Designing a small binder for a streptococcal DUF1642 protein

How does a small protein hold on to a surface where oily side chains, charged groups and loop backbone lie side by side? Covering the oily parts releases water, but any polar group buried along the way needs a new partner. That is the problem posed by this site on a DUF1642 domain-containing protein from Streptococcus.

Target sequence: MNKQEAIKRIEAMSFRDKTFKEIKAGVAKIISQIDQPQKVEVPAFIDSYIRYAKAEGMSLFIAMDNAQNKESEWIIKNEDIFTRAWLFGYQVEKERLYTVEVPSITDGMNMLHHSDNDWYFDEDINNSTSGDSRYHTKFDIEQAGFGWVFDCSGVKIVEVE

Starting binder, with 82 residues and three helices: SEELEEVDDKYDEKMDELNERADKDPAKVLDELMEVAKEFNKDMEKLKKKGVDEEAIEYDMLLFNIIKEIFSRFLQNKIAQQ

Structure prediction before any mutation:
Amino acid sequence: MNKQEAIKRIEAMSFRDKTFKEIKAGVAKIISQIDQPQKVEVPAFIDSYIRYAKAEGMSLFIAMDNAQNKESEWIIKNEDIFTRAWLFGYQVEKERLYTVEVPSITDGMNMLHHSDNDWYFDEDINNSTSGDSRYHTKFDIEQAGFGWVFDCSGVKIVEVE
Amino acid sequence: SEELEEVDDKYDEKMDELNERADKDPAKVLDELMEVAKEFNKDMEKLKKKGVDEEAIEYDMLLFNIIKEIFSRFLQNKIAQQ
Repeated sequence: MNKQEAIKRIEAMSFRDKTFKEIKAGVAKIISQIDQPQKVEVPAFIDSYIRYAKAEGMSLFIAMDNAQNKESEWIIKNEDIFTRAWLFGYQVEKERLYTVEVPSITDGMNMLHHSDNDWYFDEDINNSTSGDSRYHTKFDIEQAGFGWVFDCSGVKIVEVE
Repeated sequence: SEELEEVDDKYDEKMDELNERADKDPAKVLDELMEVAKEFNKDMEKLKKKGVDEEAIEYDMLLFNIIKEIFSRFLQNKIAQQ
């Protein structure tokens, strides 16, 4: 049974003449029959919103209606994912990391690195003894003044898997 | 754990009490459901801080949340029939 079919079965359940314990047993049975139990992924800002809305006791409908700005835009575009995350749990998307290379530099010192607040070009290898890394978030690249690399044909950007 | 079972029993009773009143006053029961859910989440977070049965706590929170959504819709349908 897929998660959409599980939602339909859960939605068809009635509280009439049933104790909460009986309803819990029915829901637990439906959940146990889901063929793909892997949790959906949501961005960190959606994780923050879900936690806030649940802490406020909101229903799914109210949480969707209450959302504003970036949260509302994401939820409208990703309603199925949000519903599955809200009902069945979720994982937070891994932060995307990038390498930044300038291929025209032929001496092997062509990868963008950082260590704390220092940015420099170095080899295609991390120096773990200094806290050095060639893996960067898009946010960190932009905050450092290197946002132009994403629109520059002379720069090779590779997302790290 | 006995602490998790005590919380579960507490909220089973609260939800049964709400369901008993659902036909007469669904709008008020819906408002009370939101407060019960808020209290439930607080009690479960306290149990998490004790560091015992965390996987079981997460599962019970999942079940409660799903049933809260079903009950909310049931109440909203009853309100719409008035």

All structures and binding effects here are computed, and none has been tested experimentally. Each mutant is compared with the reference, the best design so far. Replacements are always in the binder.

Y11, in helix 1, only grazes target F20. Would the Y11I mutant be predicted to bind better or worse than the reference?

Result: Neither; about the same. Isoleucine grazes F20 too, so the ring probably adds little. Y11 stays.

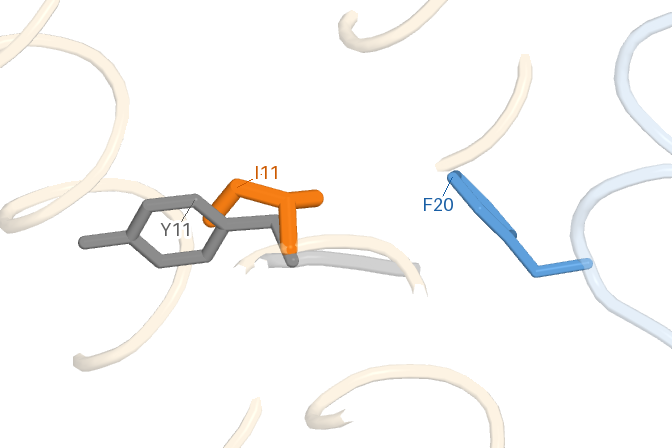
Y11I near target F20, with the old side chain gray, the new one orange and target residues blue. These views use one predicted model apiece and draw its polar contacts as dashes; the text goes by what most predictions agree on, which may be fewer bonds.

K38, in helix 2, forms a salt bridge with target E56. In helix 3, Y59 brushes target A28, while E69 lies against target S59, L60, W86 and L87, hydrogen bonding to W86 and the L60 backbone. Would we expect to regret ordering K38E+Y59W+E69D?

Result: Probably; predicted binding gets worse. W59 rests on target A28 and I31, but E38 and D69 find no lasting partners, and the binder shifts. Charge reversal and a shorter acid could both hurt, though their effects cannot be separated. The set is dropped.

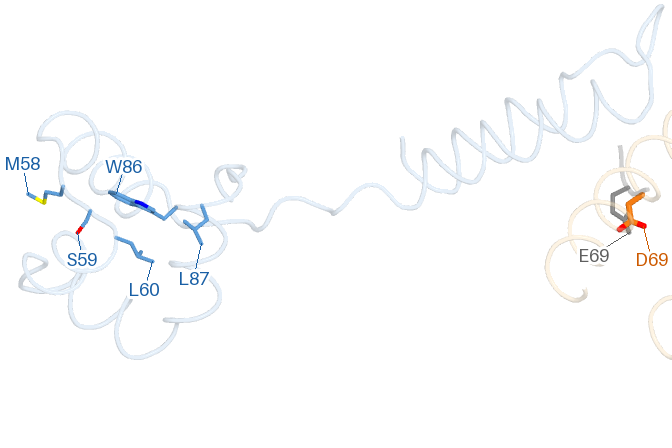
E69D with target M58, S59, L60, W86 and L87.

F71, in helix 3, sits against target F15. In which direction, if any, does F71K move predicted binding?

Result: Downward. Lysine still touches F15, but binder N19 loses its hydrogen bond to that residue and I67 loses contact with it. A ring probably supports this cluster better than a charged chain, and F71 stays.

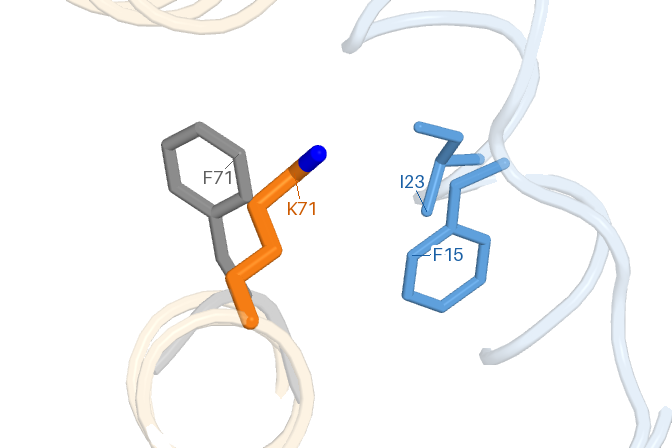
F71K with target F15 and I23.

N19, in helix 1, touches target F15 and hydrogen bonds to its backbone. Could N19A weaken the interaction?

Result: Unlikely; it should stay similar. Alanine gives up both contacts, so perhaps water substitutes readily for this hydrogen bond. The reference is unchanged.

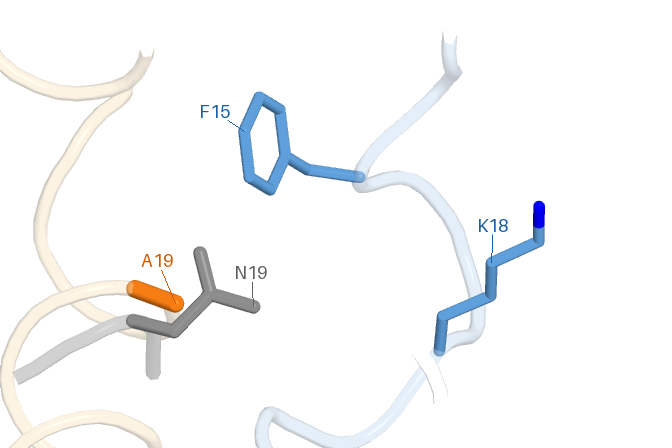
N19A with target F15 and K18.

Return to E69, with its hydrogen bonds to target W86 and the L60 backbone. Is E69N worth making?

Result: Probably not; binding is predicted to fall. Asparagine makes no persistent contact, and binder N41 and N65 lose their bonds to the target backbone. Shorter and neutral, it seems unable to stand in for glutamate, which stays.

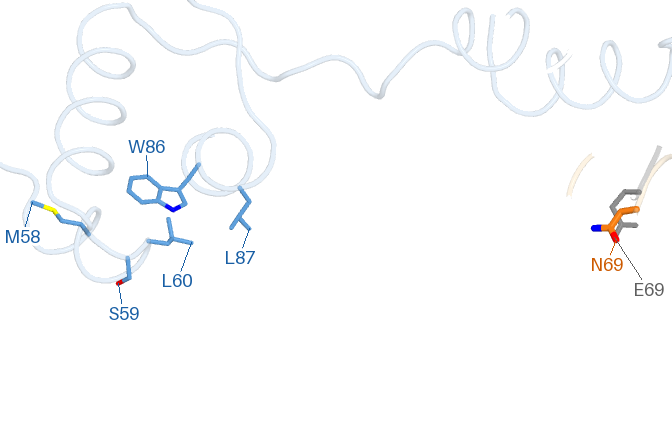
E69N with target M58, S59, L60, W86 and L87.

L62, in helix 3, leans on target F88. How should L62T rank against the reference in predicted binding?

Result: Level with it. Threonine merely skims target L87, suggesting that leucine gains little from F88. The replacement is not kept.

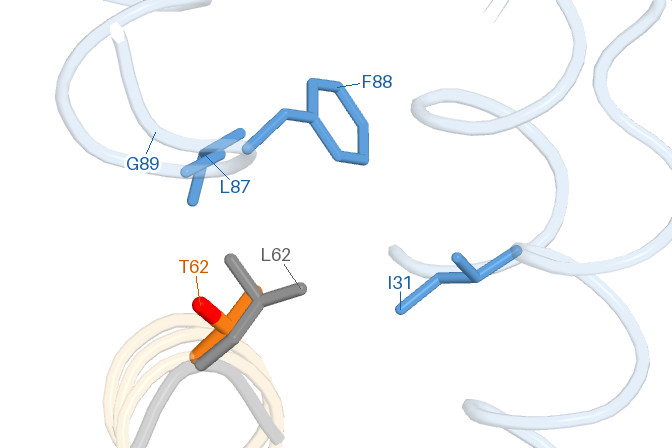
L62T with target I31, L87, F88 and G89.

Take the same leucine beside target F88. Would L62M be predicted to bind better or worse?

Result: Better than the reference. Methionine keeps F88 and also reaches target I31, while binder D9 gains a salt bridge with target K21. The longer, flexible chain probably fills space that leucine leaves open. This mutant becomes the reference.

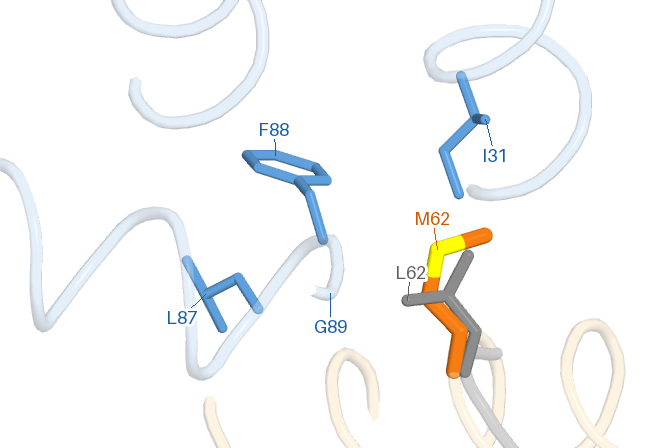
L62M with target I31, L87, F88 and G89.

N65, in helix 3, hydrogen bonds to the backbone of target W86. Is N65D an order we might regret?

Result: Probably; modelled binding gets worse. Aspartate forms a salt bridge with target K54, but the backbone bond goes, as does the packing of binder E69 against W86. The amide can donate a hydrogen bond and the carboxylate cannot, which may explain the cost. N65 stays.

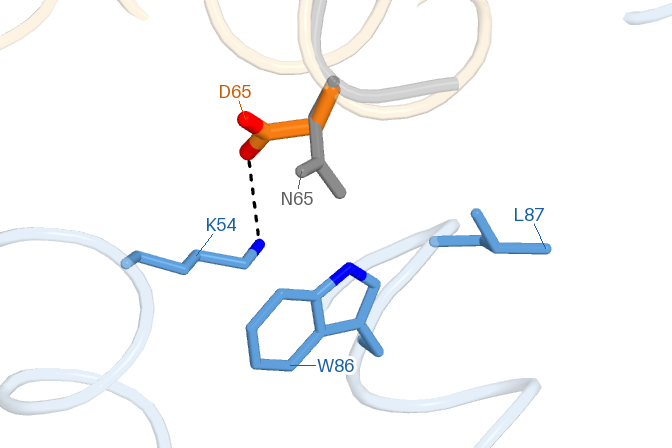
N65D with target K54, W86 and L87.

D16, in helix 1, touches target T19 and hydrogen bonds to the F20 backbone. K38 now rests against target E56, and N65 holds the W86 backbone. Which way, if any, does D16N+K38Q+N65E move predicted binding?

Result: Downward. N16 and Q38 preserve the old contacts. E65 touches target K54 and hydrogen bonds to W86, but no longer to its backbone. An acid at 65 is again suspect, though not isolated here. The set is discarded.

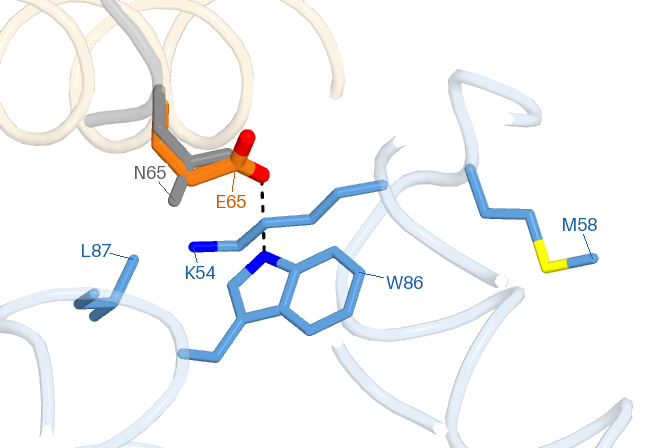
N65E with target K54, M58, W86 and L87.

I66, in helix 3, nestles among target I10, V27, I31, L87 and F88. Could I66W weaken the interaction?

Result: Unlikely; it is expected to stay similar. Tryptophan adds target I7 and a hydrogen bond to the L87 backbone, but binder N19 and I67 lose their packing on target F15. Gains and losses may cancel, and I66 stays.

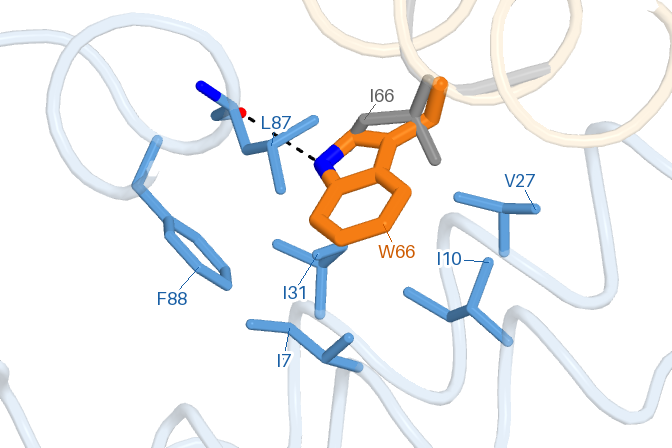
I66W with target I7, I10, V27, I31, L87 and F88.

Besides its hydrogen bonds, E69 touches the oily target residues L60, W86 and L87. Is E69L worth a try?

Result: No; a large fall in binding is predicted. Leucine forms no stable contact, and helix 1 loses its hold on target K21. Despite the oily neighbors, this spot appears to need a hydrogen bond acceptor. E69 stays.

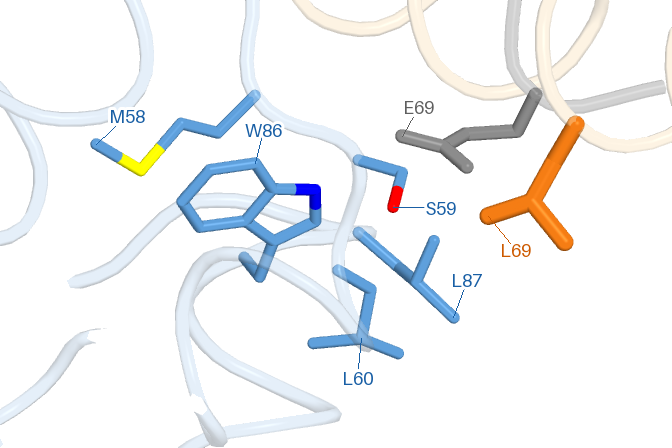
E69L with target M58, S59, L60, W86 and L87.

I66 occupies its hydrophobic patch, K68 hydrogen bonds to the backbone of target M58, and E69 bonds to target L60 and W86. Where should I66V+K68Y+E69G rank in predicted binding?

Result: Below the reference. Y68 lies along target G57 to S59 and makes backbone hydrogen bonds there, but V66 loses target I31 and F88, and G69 holds nothing. Removing the glutamate is a likely contributor, given the earlier single replacements. None of these is kept.

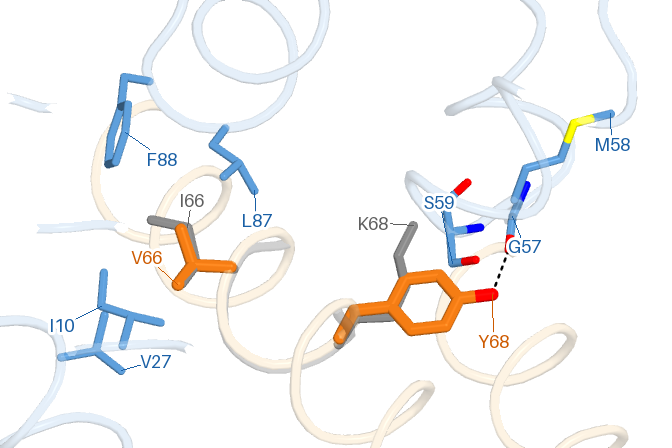
I66V+K68Y with target I10, V27, G57, M58, S59, L87 and F88.

F74, in helix 3, rests against target loop residues F15 and R16. Would F74K be predicted to bind better or worse?

Result: Better than the reference. Lysine still touches F15 and adds hydrogen bonds to the backbone of target E11 and M13. Its amino group probably satisfies carbonyls left exposed where a target helix ends, which phenylalanine cannot do. F74K joins L62M in the reference.

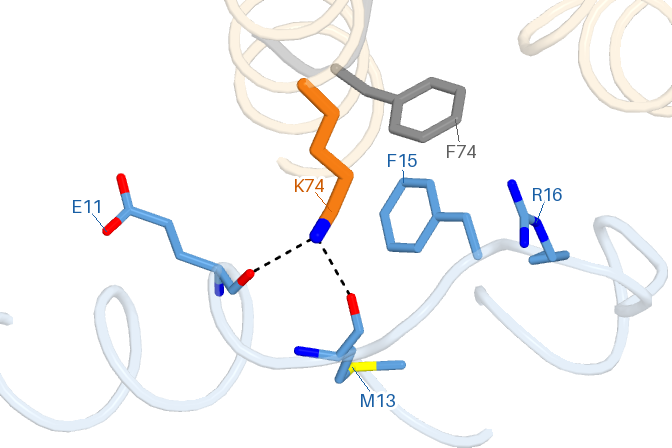
F74K with target E11, M13, F15 and R16.

M62 contacts target I31 and F88. Would we expect to regret ordering M62F?

Result: Probably; predicted binding gets worse. Phenylalanine touches the same residues, so its contacts alone do not explain the drop. The rigid ring may disturb neighboring binder I66, which gains target I31 but loses L87. M62 stays.

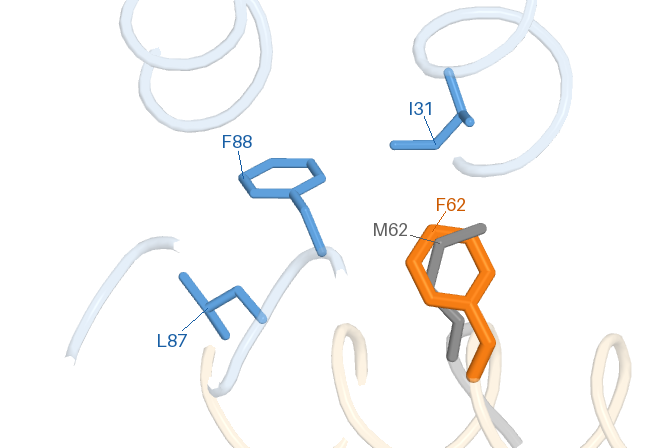
M62F with target I31, L87 and F88.

In helix 3, I70 touches target I10, E11 and F15, F71 touches F15, and R73 forms a salt bridge with E11. In which direction, if any, does I70V+F71Y+R73K move predicted binding?

Result: Upward. Each replacement keeps its predecessor's chemical character and partners, and binder K38 gains contact with target G57. These contacts do not account for the improvement, and no single replacement can take the credit. All three enter the reference.

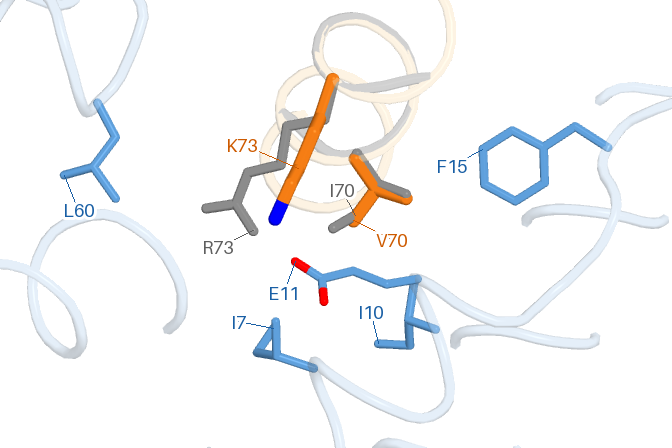
I70V+R73K with target I7, I10, E11, F15 and L60.

S72, in helix 3, has no consistent partner on the target. Could S72H weaken the interaction?

Result: Unlikely; modelled binding stays similar. Histidine reaches target S59, but this small contact seems to add little. S72 stays.

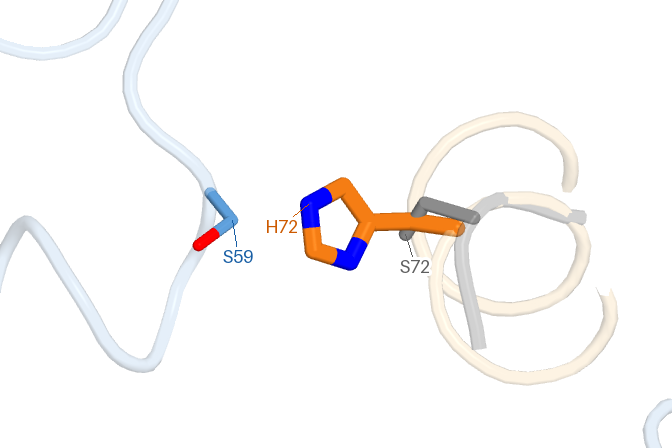
S72H with target S59.

N41, in helix 2, now just brushes target K54 and A55. In helix 3, L63 meets target V27 and A28, and I67 fits among target F15, F20, I23, K24 and V27. Is N41K+L63I+I67F worth making?

Result: No; binding is predicted to fall sharply. K41 finds no partner, I63 adds target K24, and F67 loses K24 and V27. A ring may fit poorly at 67, or lysine may be repelled by target K54, but neither is tested alone. The set is rejected.

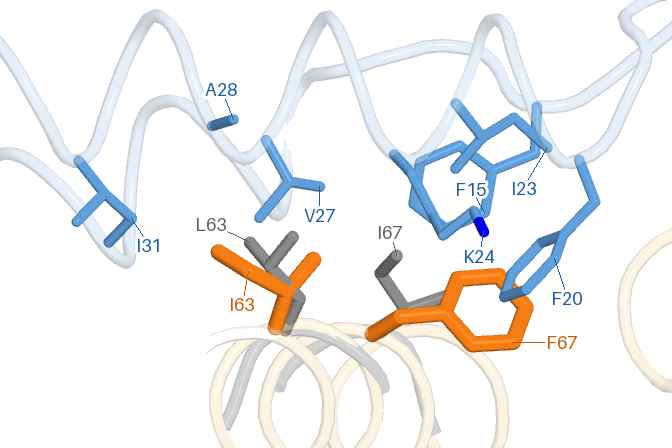
L63I+I67F with target F15, F20, I23, K24, V27, A28 and I31.

Consider N41 by itself, lightly touching target K54 and A55. How should N41F rank in predicted binding?

Result: Level with the reference. The ring settles against K54, but binder E58 loses a salt bridge with target K39, which may offset the gain. N41 stays.

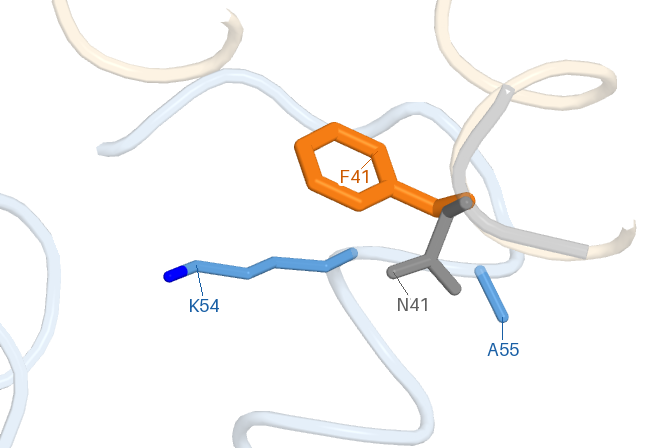
N41F with target K54 and A55.

The best design overall carries L62M+I70V+F71Y+R73K+F74K. It is predicted to bind far better than the start, and its interface is modelled with confidence.

Final sequence: SEELEEVDDKYDEKMDELNERADKDPAKVLDELMEVAKEFNKDMEKLKKKGVDEEAIEYDMMLFNIIKEVYSKKLQNKIAQQ

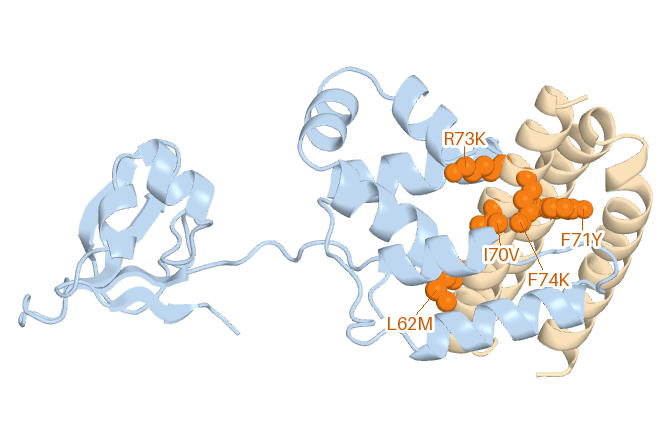
The final complex, with the target pale blue, the binder pale orange and side chains that differ from the start as orange spheres.

What does this target want? The predictions favor a binder whose helix 3 combines oily packing with well-placed polar groups. The clearest preference is glutamate at binder position 69, bonded to target W86 and the L60 backbone. Asparagine at 65 and lysine at 74 also suit the target's backbone, while a positive charge at 73 pairs with target E11.

For packing, the predictions favor flexible methionine at 62 against target I31 and F88, and an aromatic ring at 71 against target F15. Aliphatic side chains at 63, 66, 67 and 70 cover the hydrophobic surface between them, although 66 tolerates tryptophan. Helix 1 supplies acids for target K21, K24 and R16, and the replacements tried singly at 11, 19, 41 and 72 matter little.

The predictions argue against replacing E69, especially with leucine, and against an acid at 65, phenylalanine at 62 or lysine at 71. Extra contacts alone are a poor guide, since they can come at the expense of those already in place.